# Mutating a minibinder against an aldehyde-activating protein

The binder covers a patch of beta strands and loops on the aldehyde-activating protein from Gammaproteobacteria. The strands present a phenylalanine and smaller nonpolar side chains, while the surrounding loops carry many polar and charged groups. The binder is a 92-residue minibinder that meets this surface with its N-terminal loop and its first two helices.

Target sequence: MKPGGCFCGTIRYEIGDGDYTTANCHCTMCRRTSGAPYVTWLVVPKDEFRYTAGEVTVLESSDRGTRYFCNRCGTPVACVTVAHPDVVDVTLGSLDAPEAFTPTFEVYTDTRLPWAHQRD

Starting binder: QDLFSARDLFRLLDSLMKDLPNLTRRTFAQSFSFLMYQFNDWKVLRRARLIAEGKTAELAEHERQAAEIQRRAEELKRAFEALVAASGGKIQ

Modelled complex:
């Protein structure tokens, strides 16, 4: 299991030991909910994800998506969408060892800030 | 507003084709499932929006793009299966 959590340590979780599809999301909701120019997500099957400490705060960010974050420190942790009922998207930046994953997709590029991309 | 664009879908196809030799059966299945869920969502929801707004020319282009994305997704799957076969069973 690979661990992760929020900045203040209140929220802890684990994901499986395998590899996971990893994407940079440039949509406007990701920018506004994080304050970052884009968010990097891992696509994790629900049966390979579990919370190990604390309780996330829920934000129903649209009728198609729900975001989970720490209300003490603000760290975005996870997102679920109606489009992907069998997965949870996990923020790369909340992993203890985020360097284990490299994004292979850029998504919602129509709203990408022109200076904000990994692959130039 | 929060849907993939056709441009996003073509970029996903291109990225996955480029990465194909580095994938296992598991990571291919995850990535292909991601592509197909986003594609179906875009196809159905954008079509409904274009019909509701009466955008006939854009609807015709949407259907052409959907057919092309479908064709390329099938090509991608066949390309992965060919790599698996060529590996002599080494791709797990």
């Amino acid at each position: 299991m690979k661990p992760g959590g929020c900045f203040c340590g209140t929220i802890r979780y684990e994901i499986g030991d395998g590899d996971y599809t990893t994407a940079n999301c440039h949509c406007t909701m990701c920018r506004r909910t994080s304050g970052a120019p884009y968010v990097t997500w891992l696509v994790v099957p629900k049966d390979e994800f579990r919370y190990t400490a604390g309780e996330v705060t829920v934000l129903e960010s649209s009728d198609r998506g729900t975001r989970y974050f720490c209300n003490r420190c603000g760290t975005p942790v996870a997102c679920v969408t109606v489009a992907h009922p069998d997965v949870v998207d996990v923020t790369l930046g909340s992993l203890d060892a985020p360097e284990a994953f490299t994004p292979t997709f850029e998504v919602y590029t129509d709203t990408r800030l022109p200076w904000a991309h990994q692959r130039d | 507003q929060d849907l993939f664009s056709a441009r996003d879908l073509f970029r996903l196809l291109d990225s996955l084709m480029k990465d194909l030799p580095n994938l296992t059966r598991r990571t291919f299945a995850q990535s292909f499932s991601f592509l197909m869920y986003q594609f179906n969502d875009w196809k159905v929801l954008r079509r409904a929006r274009l019909i509701a707004e009466g955008k006939t020319a854009e609807l015709a282009e949407h259907e052409r793009q959907a057919a092309e994305i479908q064709r390329r997704a099938e090509e991608l799957k066949r390309a992965f299966e060919a790599l698996v076969a060529a590996s002599g069973g080494k791709i797990q």

All structures and binding effects described here are computed by a structure prediction model, and none has been measured in a laboratory. Each round mutates the reference, meaning the best design so far, and is compared with it. The starting binder is the first reference.

Round 1. R11L leaves predicted binding about the same. In the binder's first helix, R11 hydrogen-bonds to target T109 but also lies near target R112, another positive charge. Leucine still touches T109, with neither the bond nor the repulsion, and binder R7 picks up a hydrogen bond to T109. These changes may cancel out, and the mutation is not kept.

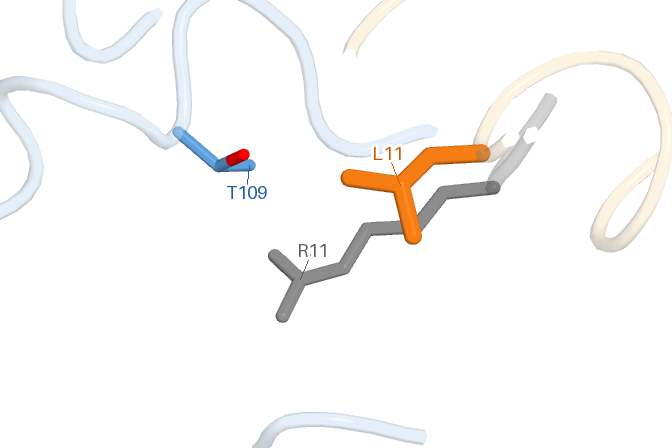
R11L beside target T109, with the old side chain in gray, the new one in orange and the target in blue. These views use one predicted model apiece and draw its polar contacts as dashes; some don't hold up in repeat predictions, and the text doesn't count them.

Round 2. L16V and S31H together outperform the reference in silico by a large margin. In the first helix, valine maintains leucine's contact with target F105. In the second, histidine keeps serine's hydrogen bond to target T21 and its contact with F105, and it also rests against T21 and bonds to it through the binder backbone. Elsewhere, binder D2 gains contacts with target C27 and T28, while binder T27 and F34 lose theirs with target D19 and H84, respectively. A fuller fit around T21 is a plausible reason, although neither mutation is tested alone. Both are carried forward.

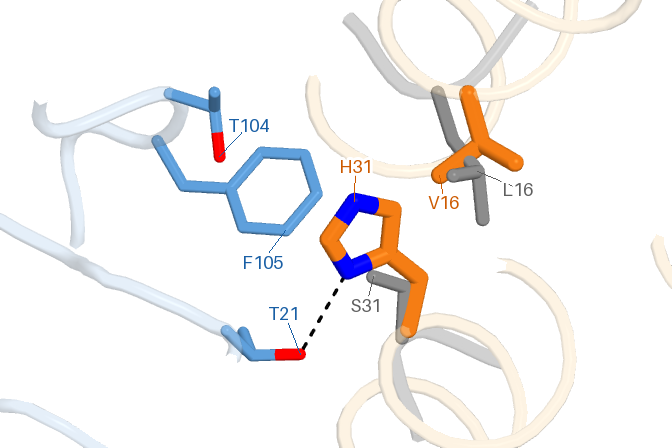
S31H and L16V with target T21, T104 and F105.

Round 3. D8H is predicted to bind far more weakly. From the first helix, binder D8 lies against target V107 and T109 and hydrogen-bonds to the backbone of target Y108 and T109, as well as to the T109 side chain. A compact carboxylate suits such a cluster of donors, and a bulkier ring probably cannot replace it. The model cannot place the mutant reliably, so its contacts are unknown. D8 stays.

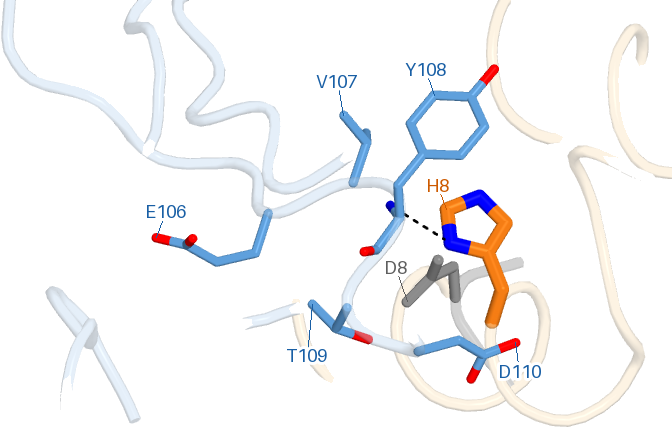
D8H beside the target stretch from E106 to D110.

Round 4. R26N with Q38I comes out far behind in the prediction. Both sit in the second helix. Binder R26 forms a salt bridge with target E48 and a hydrogen bond to the backbone of target D19, whereas the shorter, neutral asparagine makes no lasting contact. Binder Q38 only grazes target Y108, and isoleucine finds no stable partner. Hydrogen bonds from binder Q30 to target D19 and from binder S33 to target H84 also disappear. Losing the arginine seems the likelier cause, but the pair does not isolate it. Neither mutation is kept.

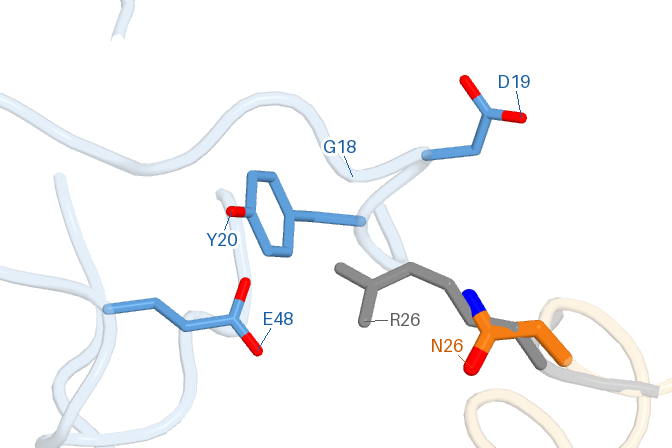
R26N with target G18, D19, Y20 and E48.

Round 5. F4I is favored by the calculation. In the binder's N-terminal loop, isoleucine touches target V107 and Y108 just as phenylalanine does. The differences lie elsewhere: binder L12 reaches target V107 and binder F34 reaches target A23, while binder R11 and Y37 lose hydrogen bonds to target T109 and D86, respectively. The smaller side chain may let the helices settle more snugly on the nonpolar strands. This variant becomes the reference.

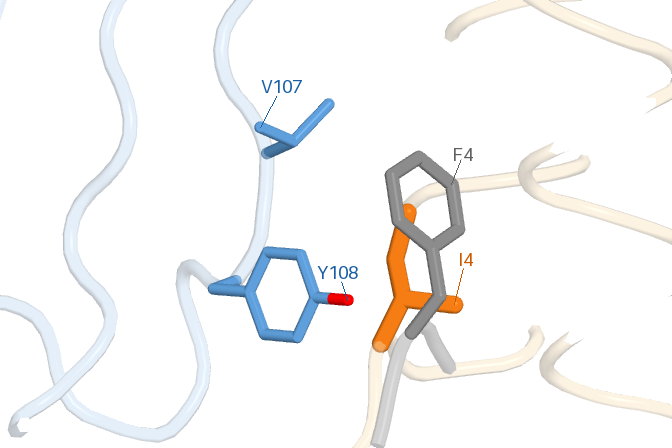
F4I against target V107 and Y108.

Round 6. D41E makes no appreciable difference to the prediction. In the second helix, either acid forms a salt bridge with target R64 and touches target A83. The flexible arginine can presumably accommodate the extra methylene group, and the reference retains D41.

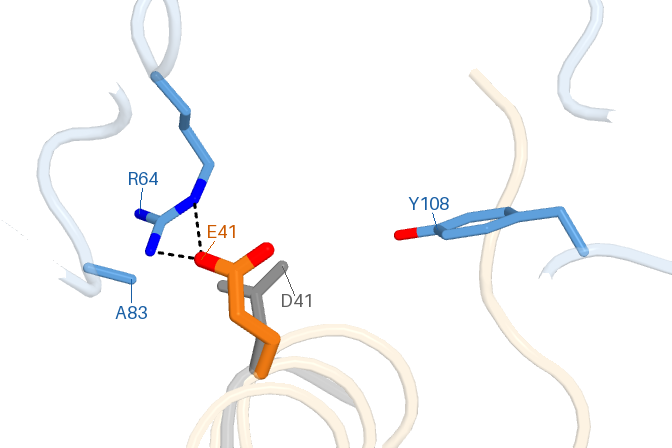
D41E with target R64, A83 and Y108.

Round 7. V16I ties with the reference in silico. Both branched, nonpolar side chains lean on target F105, and the added carbon finds no new partner. Valine appears to be large enough here and remains in place.

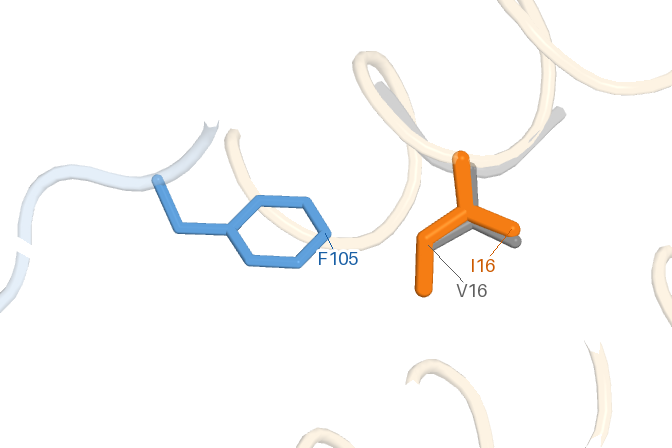
V16I next to target F105.

Round 8. Q38K is neither favored nor disfavored by the calculation. Lysine turns a glancing contact with target Y108 into a hydrogen bond, while binder D2 stops resting against that tyrosine. A new hydrogen bond need not help, since polar groups give up bonds to water in order to form it. The reference is unchanged.

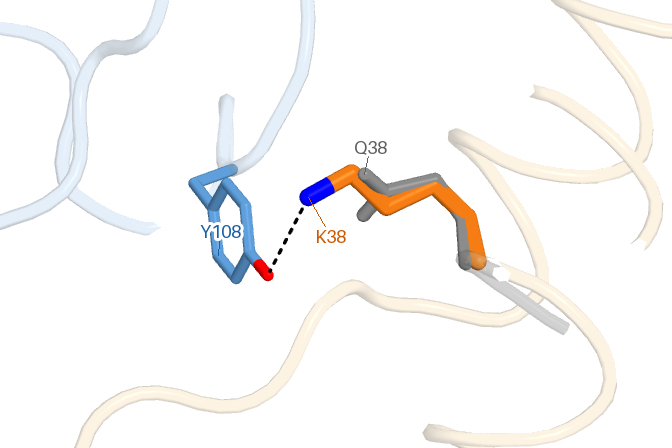
Q38K next to target Y108.

Round 9. With L12M, S15I and Y37A, the design is predicted to bind more tightly. In the first helix, methionine keeps leucine's contact with target F105 but not with target V107, and isoleucine replaces a small polar side chain against F105. In the second helix, alanine still touches target H84 but gives up tyrosine's contact with target A83. Binder H31 also gains a contact with target T104. A more hydrophobic cover for the F105 ring could explain the gain, though the share of each mutation is unknown. All three enter the reference.

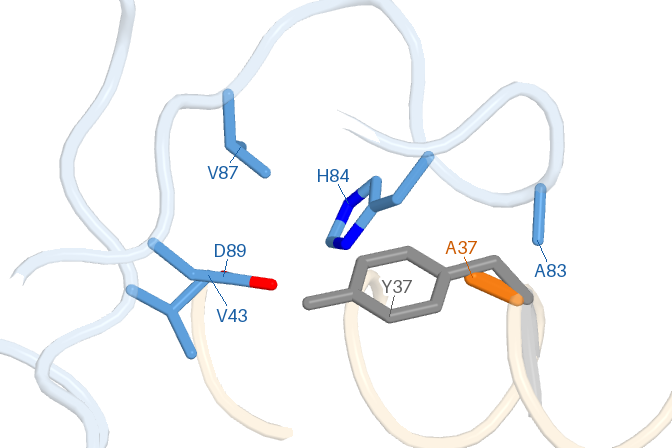
Y37A with target V43, A83, H84, V87 and D89.

Round 10. T27M, H31N and D41E together come out level in the prediction. Methionine lies along target D19 and Y20, where threonine only brushes D19. Asparagine preserves histidine's hydrogen bonds to target T21 and its contact with target F105, but loses the close fit against target T21 and T104. Glutamate keeps the salt bridge to target R64, and binder Q30 loses its bond to the D19 backbone. Gains and losses may balance, and none of the mutations is retained.

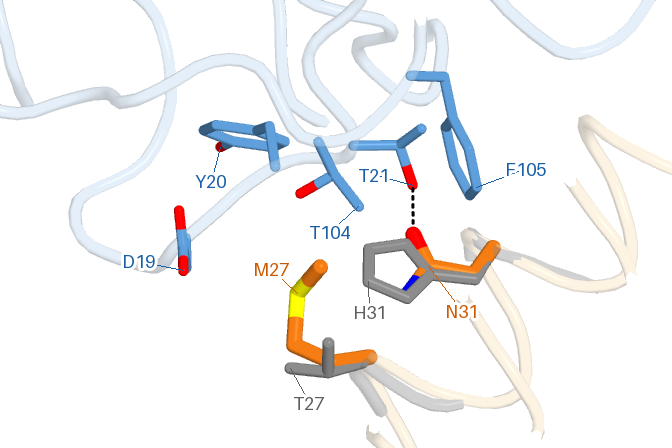
H31N and T27M with target D19, Y20, T21, T104 and F105.

Round 11. The combination of L3S, F34D and L45A underperforms in silico. From the second helix, binder F34 spans target T21, A23, V43, F105 and V107. Aspartate reaches only T21 and brings a charge to a largely nonpolar surface. Alanine loses the contact of binder L45 with target R64, while binder position 3 skims target Y108 as either leucine or serine. The missing ring is the most plausible cause, though the other mutations may contribute. The reference stands.

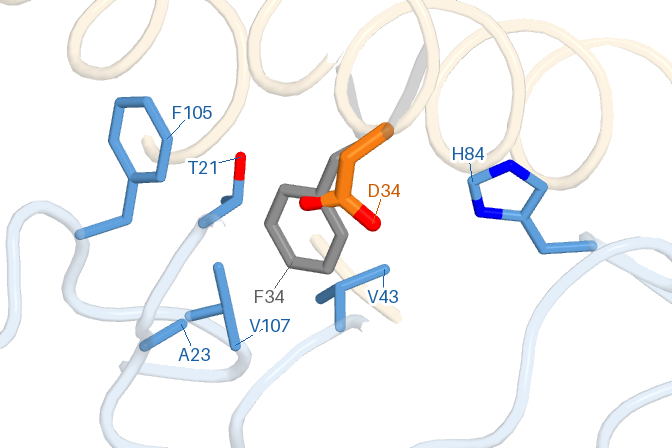
F34D among target T21, A23, V43, H84, F105 and V107.

Round 12. D41E, now tried alone on the current reference, again leaves predicted binding about the same. Glutamate lies more closely along target R64 while keeping the salt bridge and the contact with target A83. As in round 6, the length of the acid seems to matter little, and D41 stays.

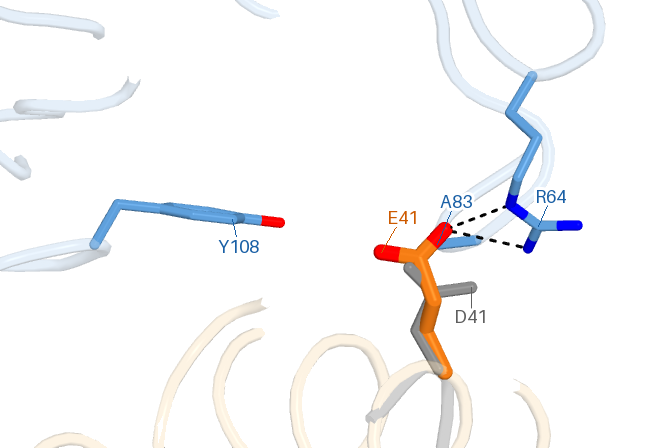
D41E near target R64, A83 and Y108.

Round 13. F34H with D41V is disfavored by the calculation. Histidine keeps a ring against target T21, V43 and F105, but it is smaller and more polar than phenylalanine and misses target A23 and V107. Valine cannot form the salt bridge with target R64 and hardly reaches target A83. Either loss could account for the result, and both mutations are dropped.

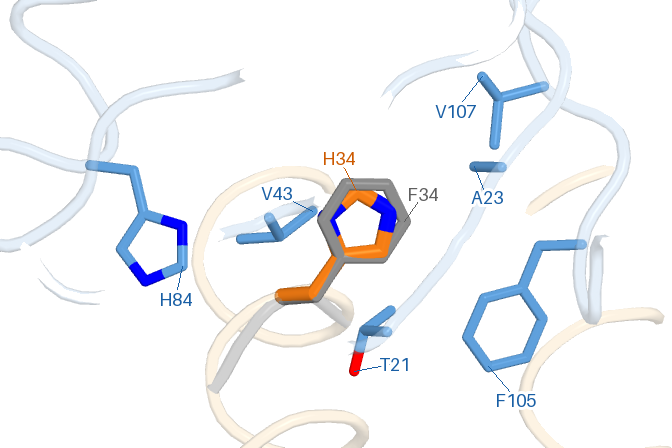
F34H among target T21, A23, V43, H84, F105 and V107.

Round 14. D19E, F32Y and D41E perform on a par with the reference in silico. Binder positions 19 and 32, in the first and second helix, make no persistent contact with the target before or after mutation. Glutamate at binder position 41 pairs with target R64 as before. These conservative changes leave the interface much as it is and are not carried forward.

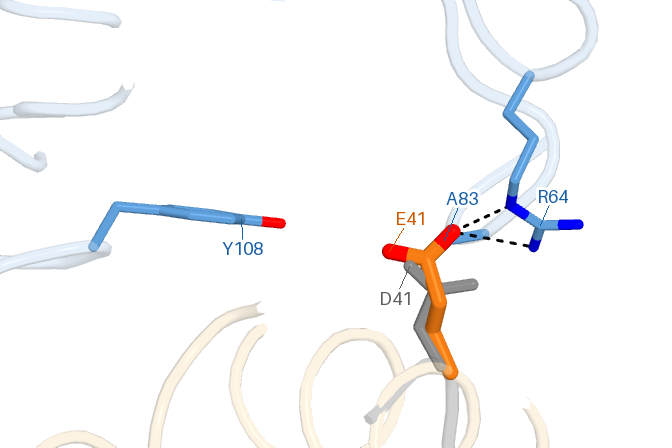
D41E alongside target R64, A83 and Y108.

Round 15. For R7N with Q30F, the prediction is essentially unchanged. In the first helix, asparagine gives up the salt bridge from binder R7 to target D110. In the second, glutamine's hydrogen bonds to the backbone of target D19 and T21 give way to a ring lying across target G18, D19, Y20 and P45, with a bond from the binder backbone to T21. Binder R26 also loses its bond to target D19. The broader contact may offset the polar losses, and the reference stays as it is.

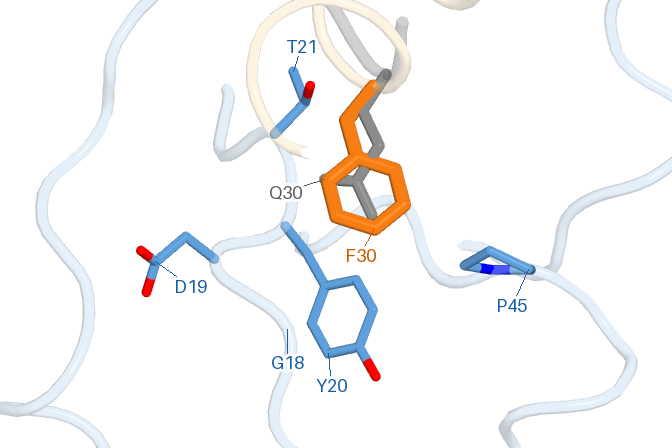
Q30F with target G18, D19, Y20, T21 and P45.

Round 16. A variant carrying L3F, F34H and Q38R is predicted to bind more weakly. Histidine now touches only target T21 and F105, losing phenylalanine's contacts with target A23, V43 and V107. Binder F3 merely grazes target Y108, and binder R38 makes only faint contacts with target T81, A83, H84 and Y108. Binder M12 reaches V107, while binder D2 slips off Y108. Together with rounds 11 and 13, this points to the loss of F34, although that residue is never changed alone. The variant is set aside.

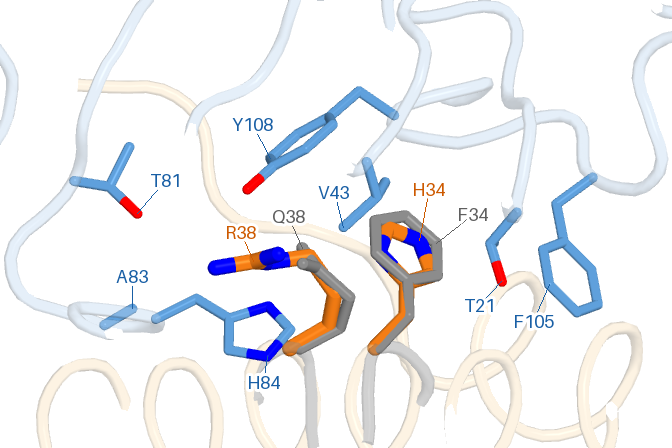
F34H and Q38R with target T21, V43, T81, A83, H84, F105 and Y108.

Round 17. D2Y with L45Q comes out even with the reference in the prediction. In the N-terminal loop, tyrosine keeps contact with target C27 and T28, including a hydrogen bond to T28, and adds target M29. It loses aspartate's bond to the T28 backbone and its contact with target Y108. In the second helix, glutamine rests on target R64 as leucine does. The exchange appears roughly neutral, and neither mutation is kept.

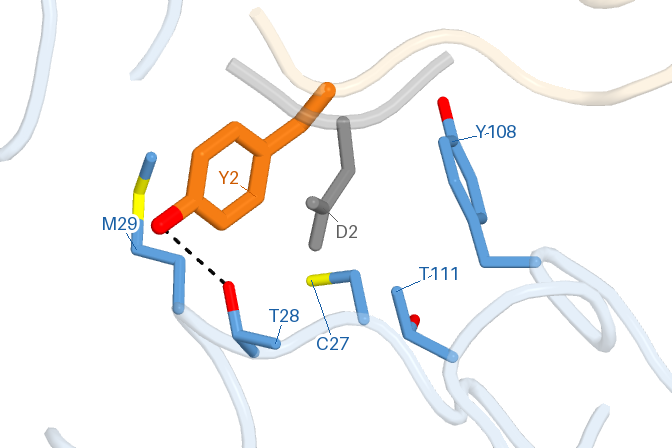
D2Y with target C27, T28, M29, Y108 and T111.

The best design overall is the reference set in round 9. It carries F4I, L12M, S15I, L16V, S31H and Y37A, and it far outperforms the starting binder in silico, with a confidently predicted interface.

Final binder: QDLISARDLFRMLDIVMKDLPNLTRRTFAQHFSFLMAQFNDWKVLRRARLIAEGKTAELAEHERQAAEIQRRAEELKRAFEALVAASGGKIQ

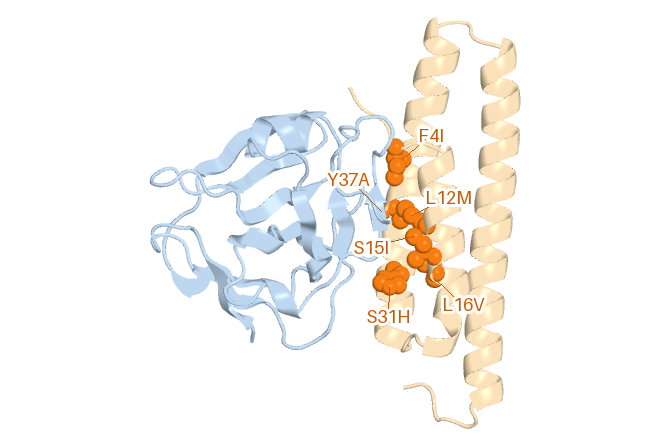
The whole final complex, with the target in pale blue, the binder in pale orange and the side chains that differ from the start as orange spheres.

Against this target, the predictions favor a nonpolar center over target F105 and V107. Binder M12, I15 and V16 gather around F105, with isoleucine serving equally well at position 16, and binder F34 extends across to target A23 and V43. At binder position 4, isoleucine is preferred to phenylalanine against target V107 and Y108, the only gain traced to a single mutation. The favored design also has a histidine at binder position 31 that both hydrogen-bonds to target T21 and touches F105, while alanine suffices at binder position 37.

Around that center, the predictions favor matched polar groups: aspartate at binder position 8 for the backbone of target Y108 and T109, arginine at binder position 26 for target E48, and either acid at binder position 41 for target R64. Binder positions 2, 7, 11, 27, 30, 38 and 45 accept some substitutions with little predicted change, often alongside mutations that may compensate. The calculations argue most directly against histidine at binder position 8. From combined mutations, they also argue against shortening binder R26 to a neutral residue, replacing binder F34 with a polar or charged side chain and, less certainly, removing the acid at binder position 41.